# A nanobody against a kringle domain-containing protein

A site built largely from loops poses a chemical problem: a binder must cover nonpolar side chains while replacing the water it strips from neighboring polar groups. Here that site belonged to a kringle domain-containing protein from Dreissena polymorpha. All structures were modeled, so every effect on binding was a prediction rather than a measurement.

Target sequence: MCSASSTCWDGLNAVDYTGTISVTASGRTCQKWALDSPHAHTFHSGAPNFPNDNYSDITASNYCRDPDGSQGVSGPFCYTIDPSTPTEACSIPICSSKSFSVYLSFQLFC

Starting nanobody: QVQLVESGGGLVQAGGSLRLSCAASGSVDNIINRGWYRQAPGKQRELVAAINVLGRTKYADSVKGRFTLSRDNAKNTVYLQMNSLKPEDTAVYYCNVKKLLQYWGQGTQVTVSS

Predicted starting complex, target first:
Amino acid sequence: MCSASSTCWDGLNAVDYTGTISVTASGRTCQKWALDSPHAHTFHSGAPNFPNDNYSDITASNYCRDPDGSQGVSGPFCYTIDPSTPTEACSIPICSSKSFSVYLSFQLFC
Amino acid sequence: QVQLVESGGGLVQAGGSLRLSCAASGSVDNIINRGWYRQAPGKQRELVAAINVLGRTKYADSVKGRFTLSRDNAKNTVYLQMNSLKPEDTAVYYCNVKKLLQYWGQGTQVTVSS
């Protein structure tokens, strides 16, 4: 089943998380994707970045993401506003079986 | 916090098969996914296969159709069945468990001769 989710991820495909968690697992605040400060990066607007945020680093805000799908099983992450810690993984809930079954009409085959 | 014991590597002719095993012990709660990575000399470690808590699997494109990841939850063990092996599959294979952090086995060498 292929689906983007605003509340959880499947533990394999981090790119499908589209929620609003904006802190890392240690509690550091995420840097906005549209900015290059404090940490410069290459995940700005345009394909292949942020396919579930309309390819927009503004829509992705400072939310935990896998910008281009390359994180995959490593899970969503962000750049942090802490100058000494460039990136850190986010703690995002794993989808339950029941969460998958509730979303029928939007989660047809991709 | 998690102990990983790998077995099953070795030398095999191209076209042959091997089965890797990885038993997990210690704090095995809250596992997000687990599986296998590999690293050939001079290359970065790459994902080979992973399985989530619901039993769904993900494979690298280069191994799809040849490798099968399975698990035995009662033994906290995952298995990688590797068929139709090619020389490019030669690498050190690492078992992995992802919780908040990642935990790694010591690695087992797989060598596929032509």

Numbering ran sequentially along each chain, without an antibody scheme. Each mutant was built from the reference, the best design so far, and compared with it.

## Across the binding loops

The first mutant combined I32R, N33D, K58E and K98S. Binder Ile32 had touched target Trp9, Gly11 and Ile94, while Asn33 hydrogen-bonded to the backbone of target Gly11 and Val73. Binder Lys58 had hydrogen-bonded to target Leu12 and Asn13, and Lys98 had met target Ser74. With these changes introduced, predicted binding weakened greatly. No reliable pose emerged, and no single change could be blamed.

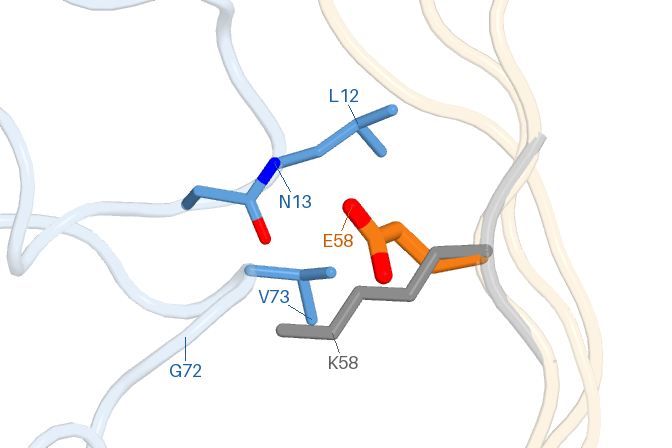
K58E laid onto the earlier pose near target Leu12 and Asn13, with the old side chain gray, the new one orange and target residues blue. Only one of the repeated predictions is pictured each time, with dashes for its possible hydrogen bonds; a bond that most other predictions lack is treated as absent in the text.

Next came A50R, L54I, R56L and L100M. Binder Leu54 had touched target Phe100, and binder Leu100 target Ala25; binder Ala50 and Arg56 had only grazed the surface around target Leu12. Once these changes were made, the nanobody was predicted to bind far worse. Its placement was too uncertain to suggest why.

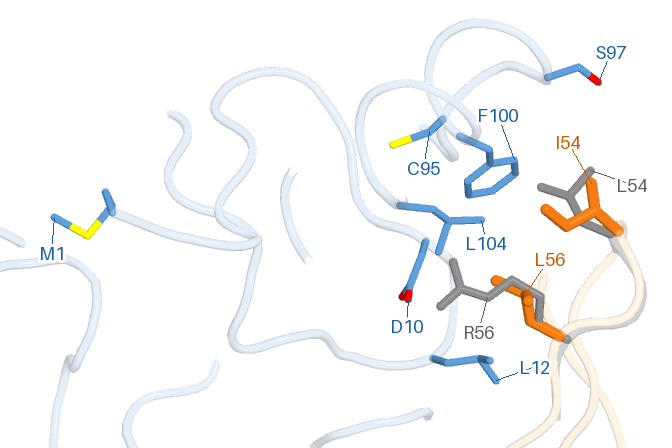
R56L and L54I near target Asp10, Leu12 and Phe100.

Another mutant combined N30E, I32L, N33R and L54I. Binder Asn30 had lacked a steady partner, Ile32 and Asn33 had met the target around Gly11, and Leu54 had touched target Phe100. With these in place, the model suggested better binding, and this became the reference. The pose shifted: binder Leu32 lay against target Ile94 and Ser96, while Arg33 kept the backbone hydrogen bonds and added contact with target Leu12. Binder Asn52 and Val53 joined Ile54 at target Phe100, though contacts with target Ser74 and Ala25 disappeared. Broader nonpolar coverage may have helped, but the changes shared the credit.

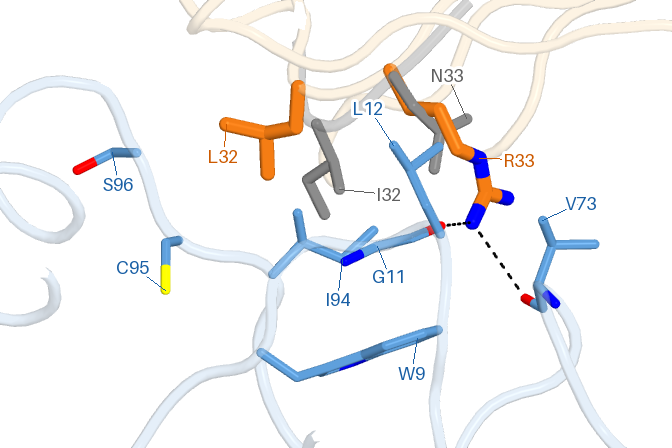
N33R and I32L, with the old binder laid onto the new pose, near target Gly11, Leu12, Val73 and Ile94.

## Around target Ser97 and Phe100

V53R replaced a binder valine that had rested against target Phe100. The predicted affinity trailed that of the reference by a wide margin. Arginine hydrogen-bonded to target Ser97 but left Phe100, and binder Leu32 and Asn52 also lost contacts. The long side chain probably disturbed the surrounding fit.

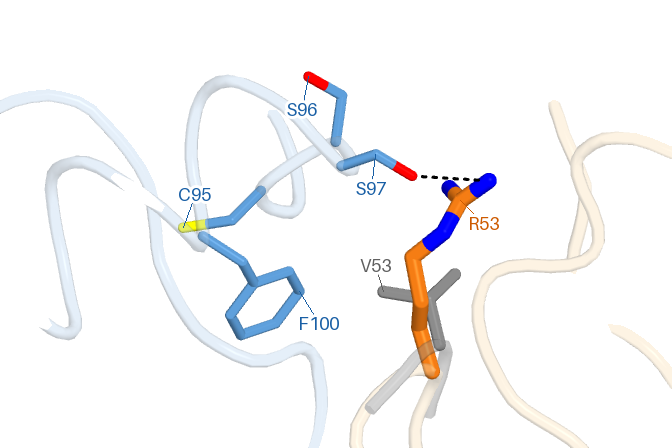
V53R beside target Ser97 and Phe100.

V53S replaced the same valine at target Phe100. The computed call was essentially no change, so valine stayed. Serine gave up Phe100 but nestled against target Ser97 and hydrogen-bonded to its backbone, apparently an even trade for a small residue.

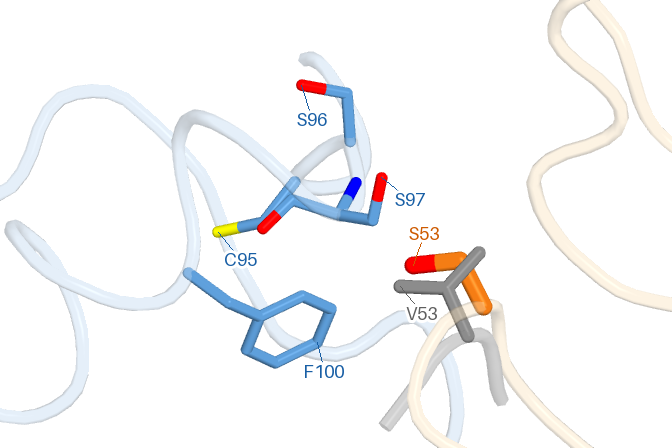
V53S beside target Ser97 and Phe100.

K99A shortened a binder lysine in CDR3 that had no steady target contact. With this change introduced, predicted binding improved, and the mutant became the reference. Alanine had no lasting partner either, but binder Glu30 now hydrogen-bonded to target Ser97, including its backbone. Binder Val53 also reached that serine, while Asn52 left target Phe100. The benefit seemed indirect, perhaps from a resettling of the loops.

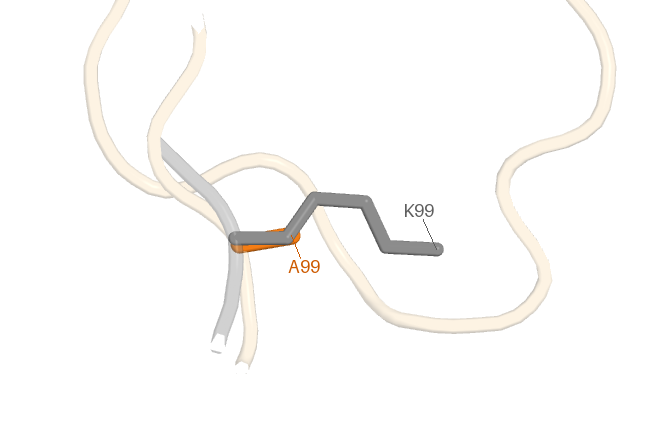
K99A, with no target residue close enough to be drawn.

E30K reversed the charge of the binder glutamate bonded to target Ser97. Once it was made, the nanobody was expected to bind worse. Lysine found no steady partner, and binder Val53 lost Ser97 too. A carboxylate accepts hydrogen bonds whereas lysine's ammonium group only donates them, which probably explained the loss.

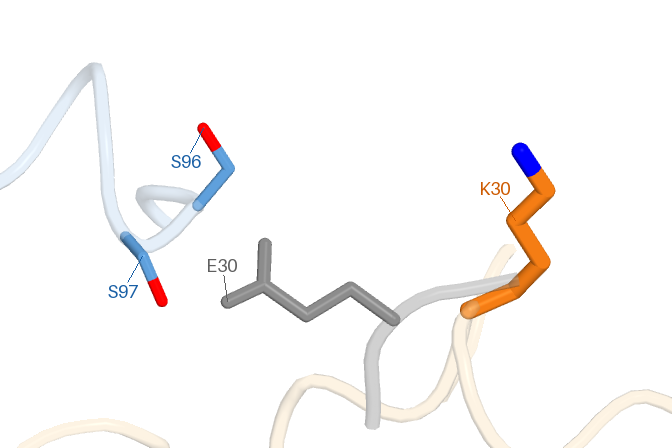
E30K near target Ser96 and Ser97.

## Along target Ile94 to Phe100

L32M replaced the binder leucine lying against target Ile94 and Ser96. With methionine in place, modeled binding looked about the same, and leucine stayed. Both contacts survived, and others appeared nearby without evident benefit. A flexible nonpolar chain of similar size seemed an adequate substitute.

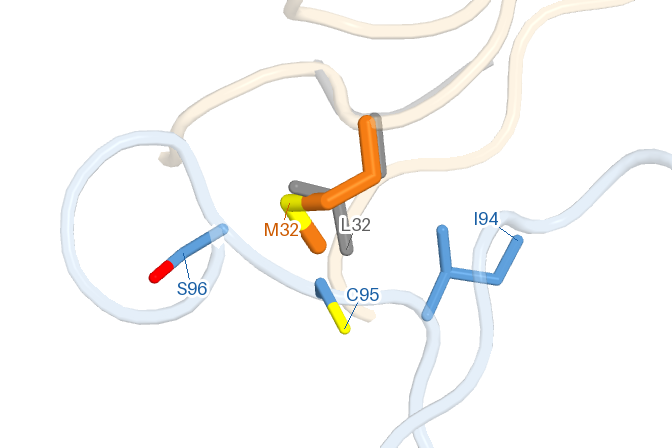
L32M beside target Ile94 and Ser96.

V53Y put an aromatic ring where binder Val53 had touched target Ser97 and Phe100. Its predicted affinity fell far short of the reference's. Tyrosine kept both partners and added target Ser96, so lost contacts offered no explanation. As with arginine, bulk was the likely problem.

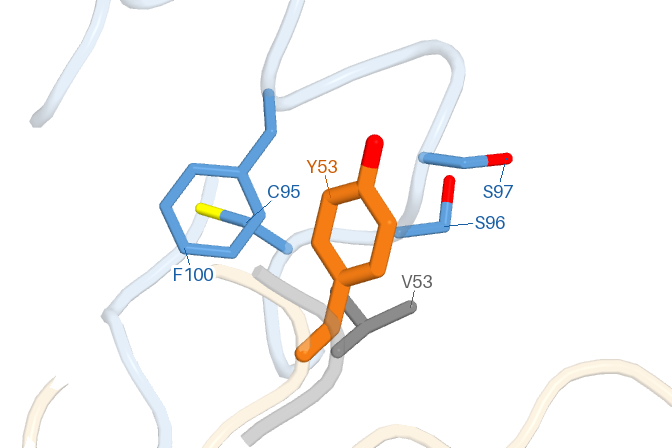
V53Y beside target Ser96, Ser97 and Phe100.

L32Y placed the same ring where binder Leu32 had met target Ile94 and Ser96. The computed call was a loss. Tyrosine retained those contacts and reached target Cys95, but its rigid ring may have fitted less comfortably than leucine or methionine.

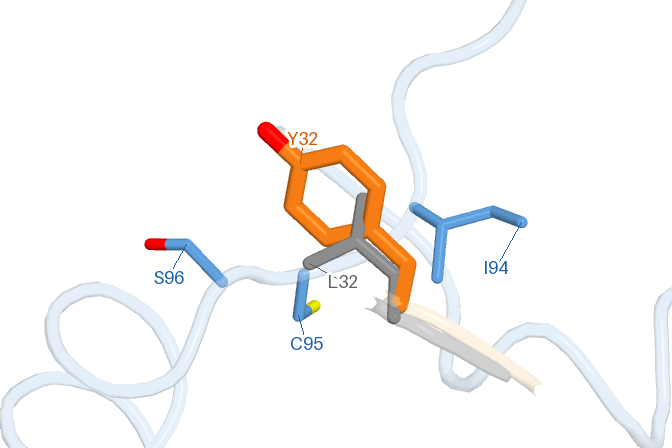
L32Y beside target Ile94, Cys95 and Ser96.

## The target loop around Leu12

A50H enlarged a binder alanine that had only brushed target Leu12. With histidine introduced, predicted binding weakened sharply. The contact remained marginal and did not explain the result; crowding within the binder was one possibility.

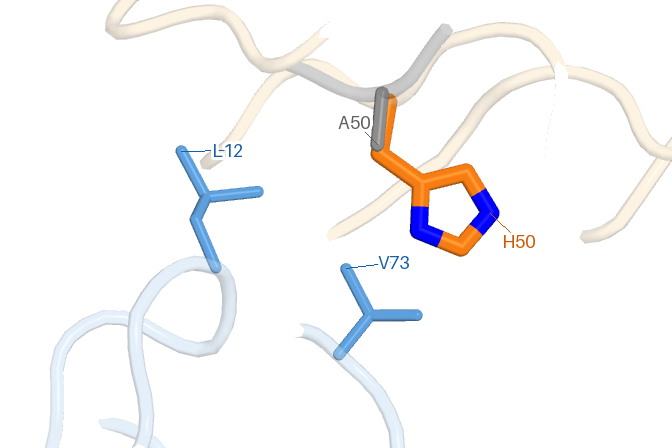
A50H near target Leu12 and Val73.

R33N restored the starting residue where binder Arg33 had touched target Leu12 and hydrogen-bonded to the backbone of Gly11 and Val73. Once this change was made, the nanobody was predicted to bind far worse. Asparagine kept the hydrogen bonds but lost Leu12. This isolated arginine's value, suggesting that its long stem supplied useful nonpolar contact alongside the polar ones.

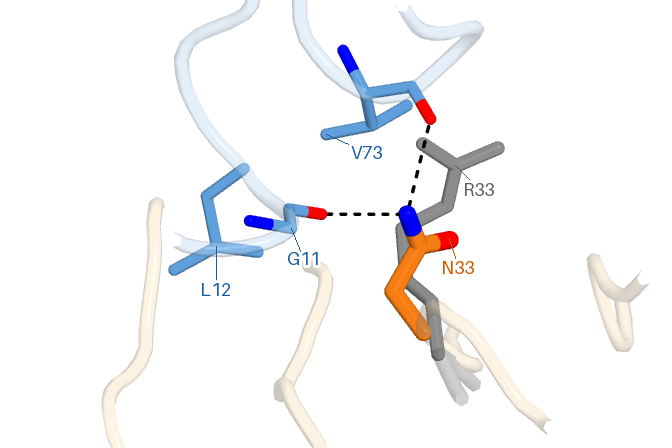
R33N, with the old binder laid onto the new pose, near target Gly11, Leu12 and Val73.

## CDR2 and its neighbors

One mutant combined D29E, V53I, I54L and Q102G. Binder Asp29 and Gln102 had lacked steady partners; Val53 had touched target Ser97, and both it and Ile54 had met target Phe100. With these in place, the model suggested weaker binding. Binder Ile53 additionally reached target Ser96, and Leu54 target Leu104. Extra bulk at position 53 may have mattered, but the changes could not be separated.

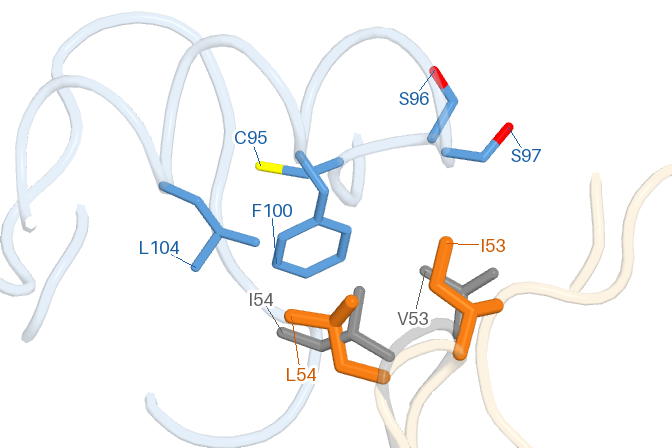
V53I and I54L near target Ser96, Ser97, Phe100 and Leu104.

I54V trimmed the binder isoleucine resting on target Phe100. The predicted affinity roughly equaled that of the reference, which was kept. Valine still reached the ring, so the extra carbon appeared dispensable.

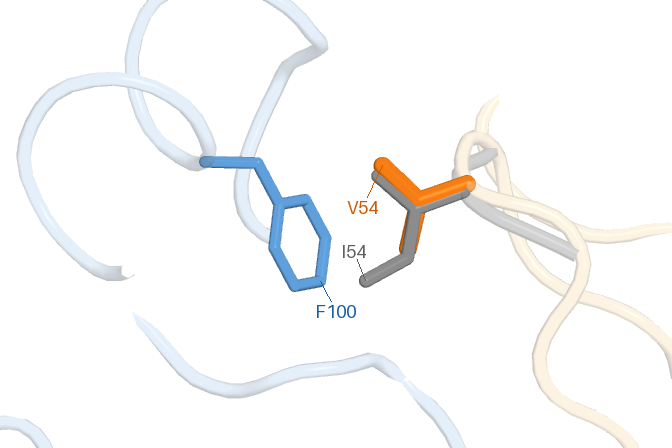
I54V beside target Phe100.

N52F replaced a binder asparagine that had touched target Leu12 and hydrogen-bonded to the backbone of target Asp10. The computed call was a large loss. No dependable pose formed. Phenylalanine's side chain could not supply that hydrogen bond and may also have been too large.

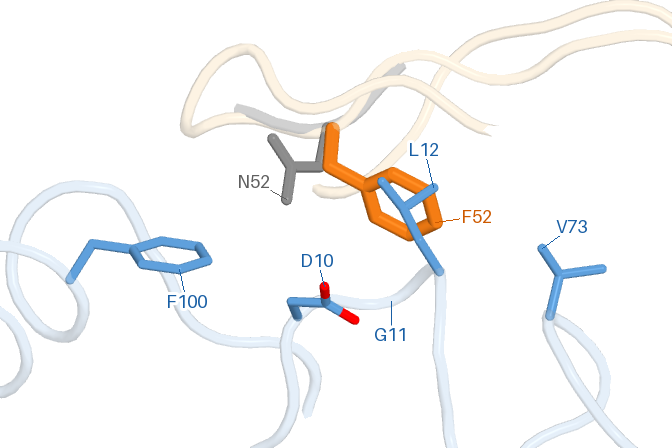
N52F laid onto the earlier pose near target Asp10, Gly11 and Leu12.

R33H, V53L, I54V and T57V came together. Binder Arg33 had bonded to the backbone of target Gly11 and Val73, Val53 and Ile54 had shared target Phe100, and Thr57 had skimmed target Leu12. With these introduced, predicted binding weakened greatly. Binder His33 touched target Gly11 and Leu12 without arginine's hydrogen bonds, Leu53 added target Ser96, and Asn52 traded its backbone bond for another to target Asp10. Lost backbone bonds and added bulk were plausible causes, though neither was isolated.

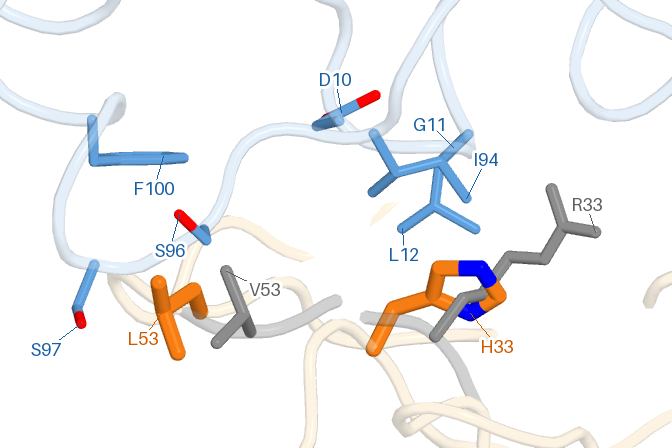
R33H and V53L near target Gly11, Leu12, Ser97 and Phe100.

## What this target wanted

The best design carried N30E, I32L, N33R, L54I and K99A. It was predicted to bind far better than the starting nanobody, with moderate confidence in the modeled interface.

Final nanobody: QVQLVESGGGLVQAGGSLRLSCAASGSVDEILRRGWYRQAPGKQRELVAAINVIGRTKYADSVKGRFTLSRDNAKNTVYLQMNSLKPEDTAVYYCNVKALLQYWGQGTQVTVSS

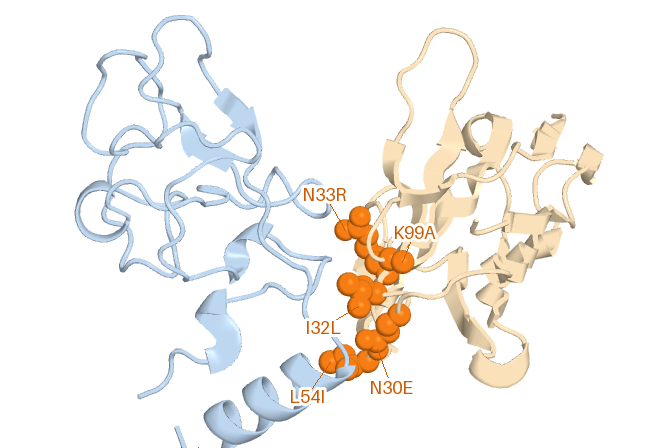
The final complex, with the target pale blue, the binder pale orange and side chains that differ from the start as orange spheres.

The predictions favored polar groups matched to the target's backbone: binder Arg33 bonding to Gly11 and Val73 while covering Leu12, Asn52 bonding to Asp10, and Glu30 to Ser97. Around these, they favored modest side chains: leucine or methionine at binder position 32 against target Ile94, valine or serine at 53 beside target Ser97, and isoleucine or valine at 54 against target Phe100. Alanine was preferred to lysine at binder position 99. Binder Leu47, Lys58 and Lys98 completed the interface but were never tested alone.

The predictions disfavored aromatic rings at binder positions 32, 50, 52 and 53, arginine at 53, lysine at 30 and asparagine at 33. Larger side chains often touched more of the target without improving predicted binding.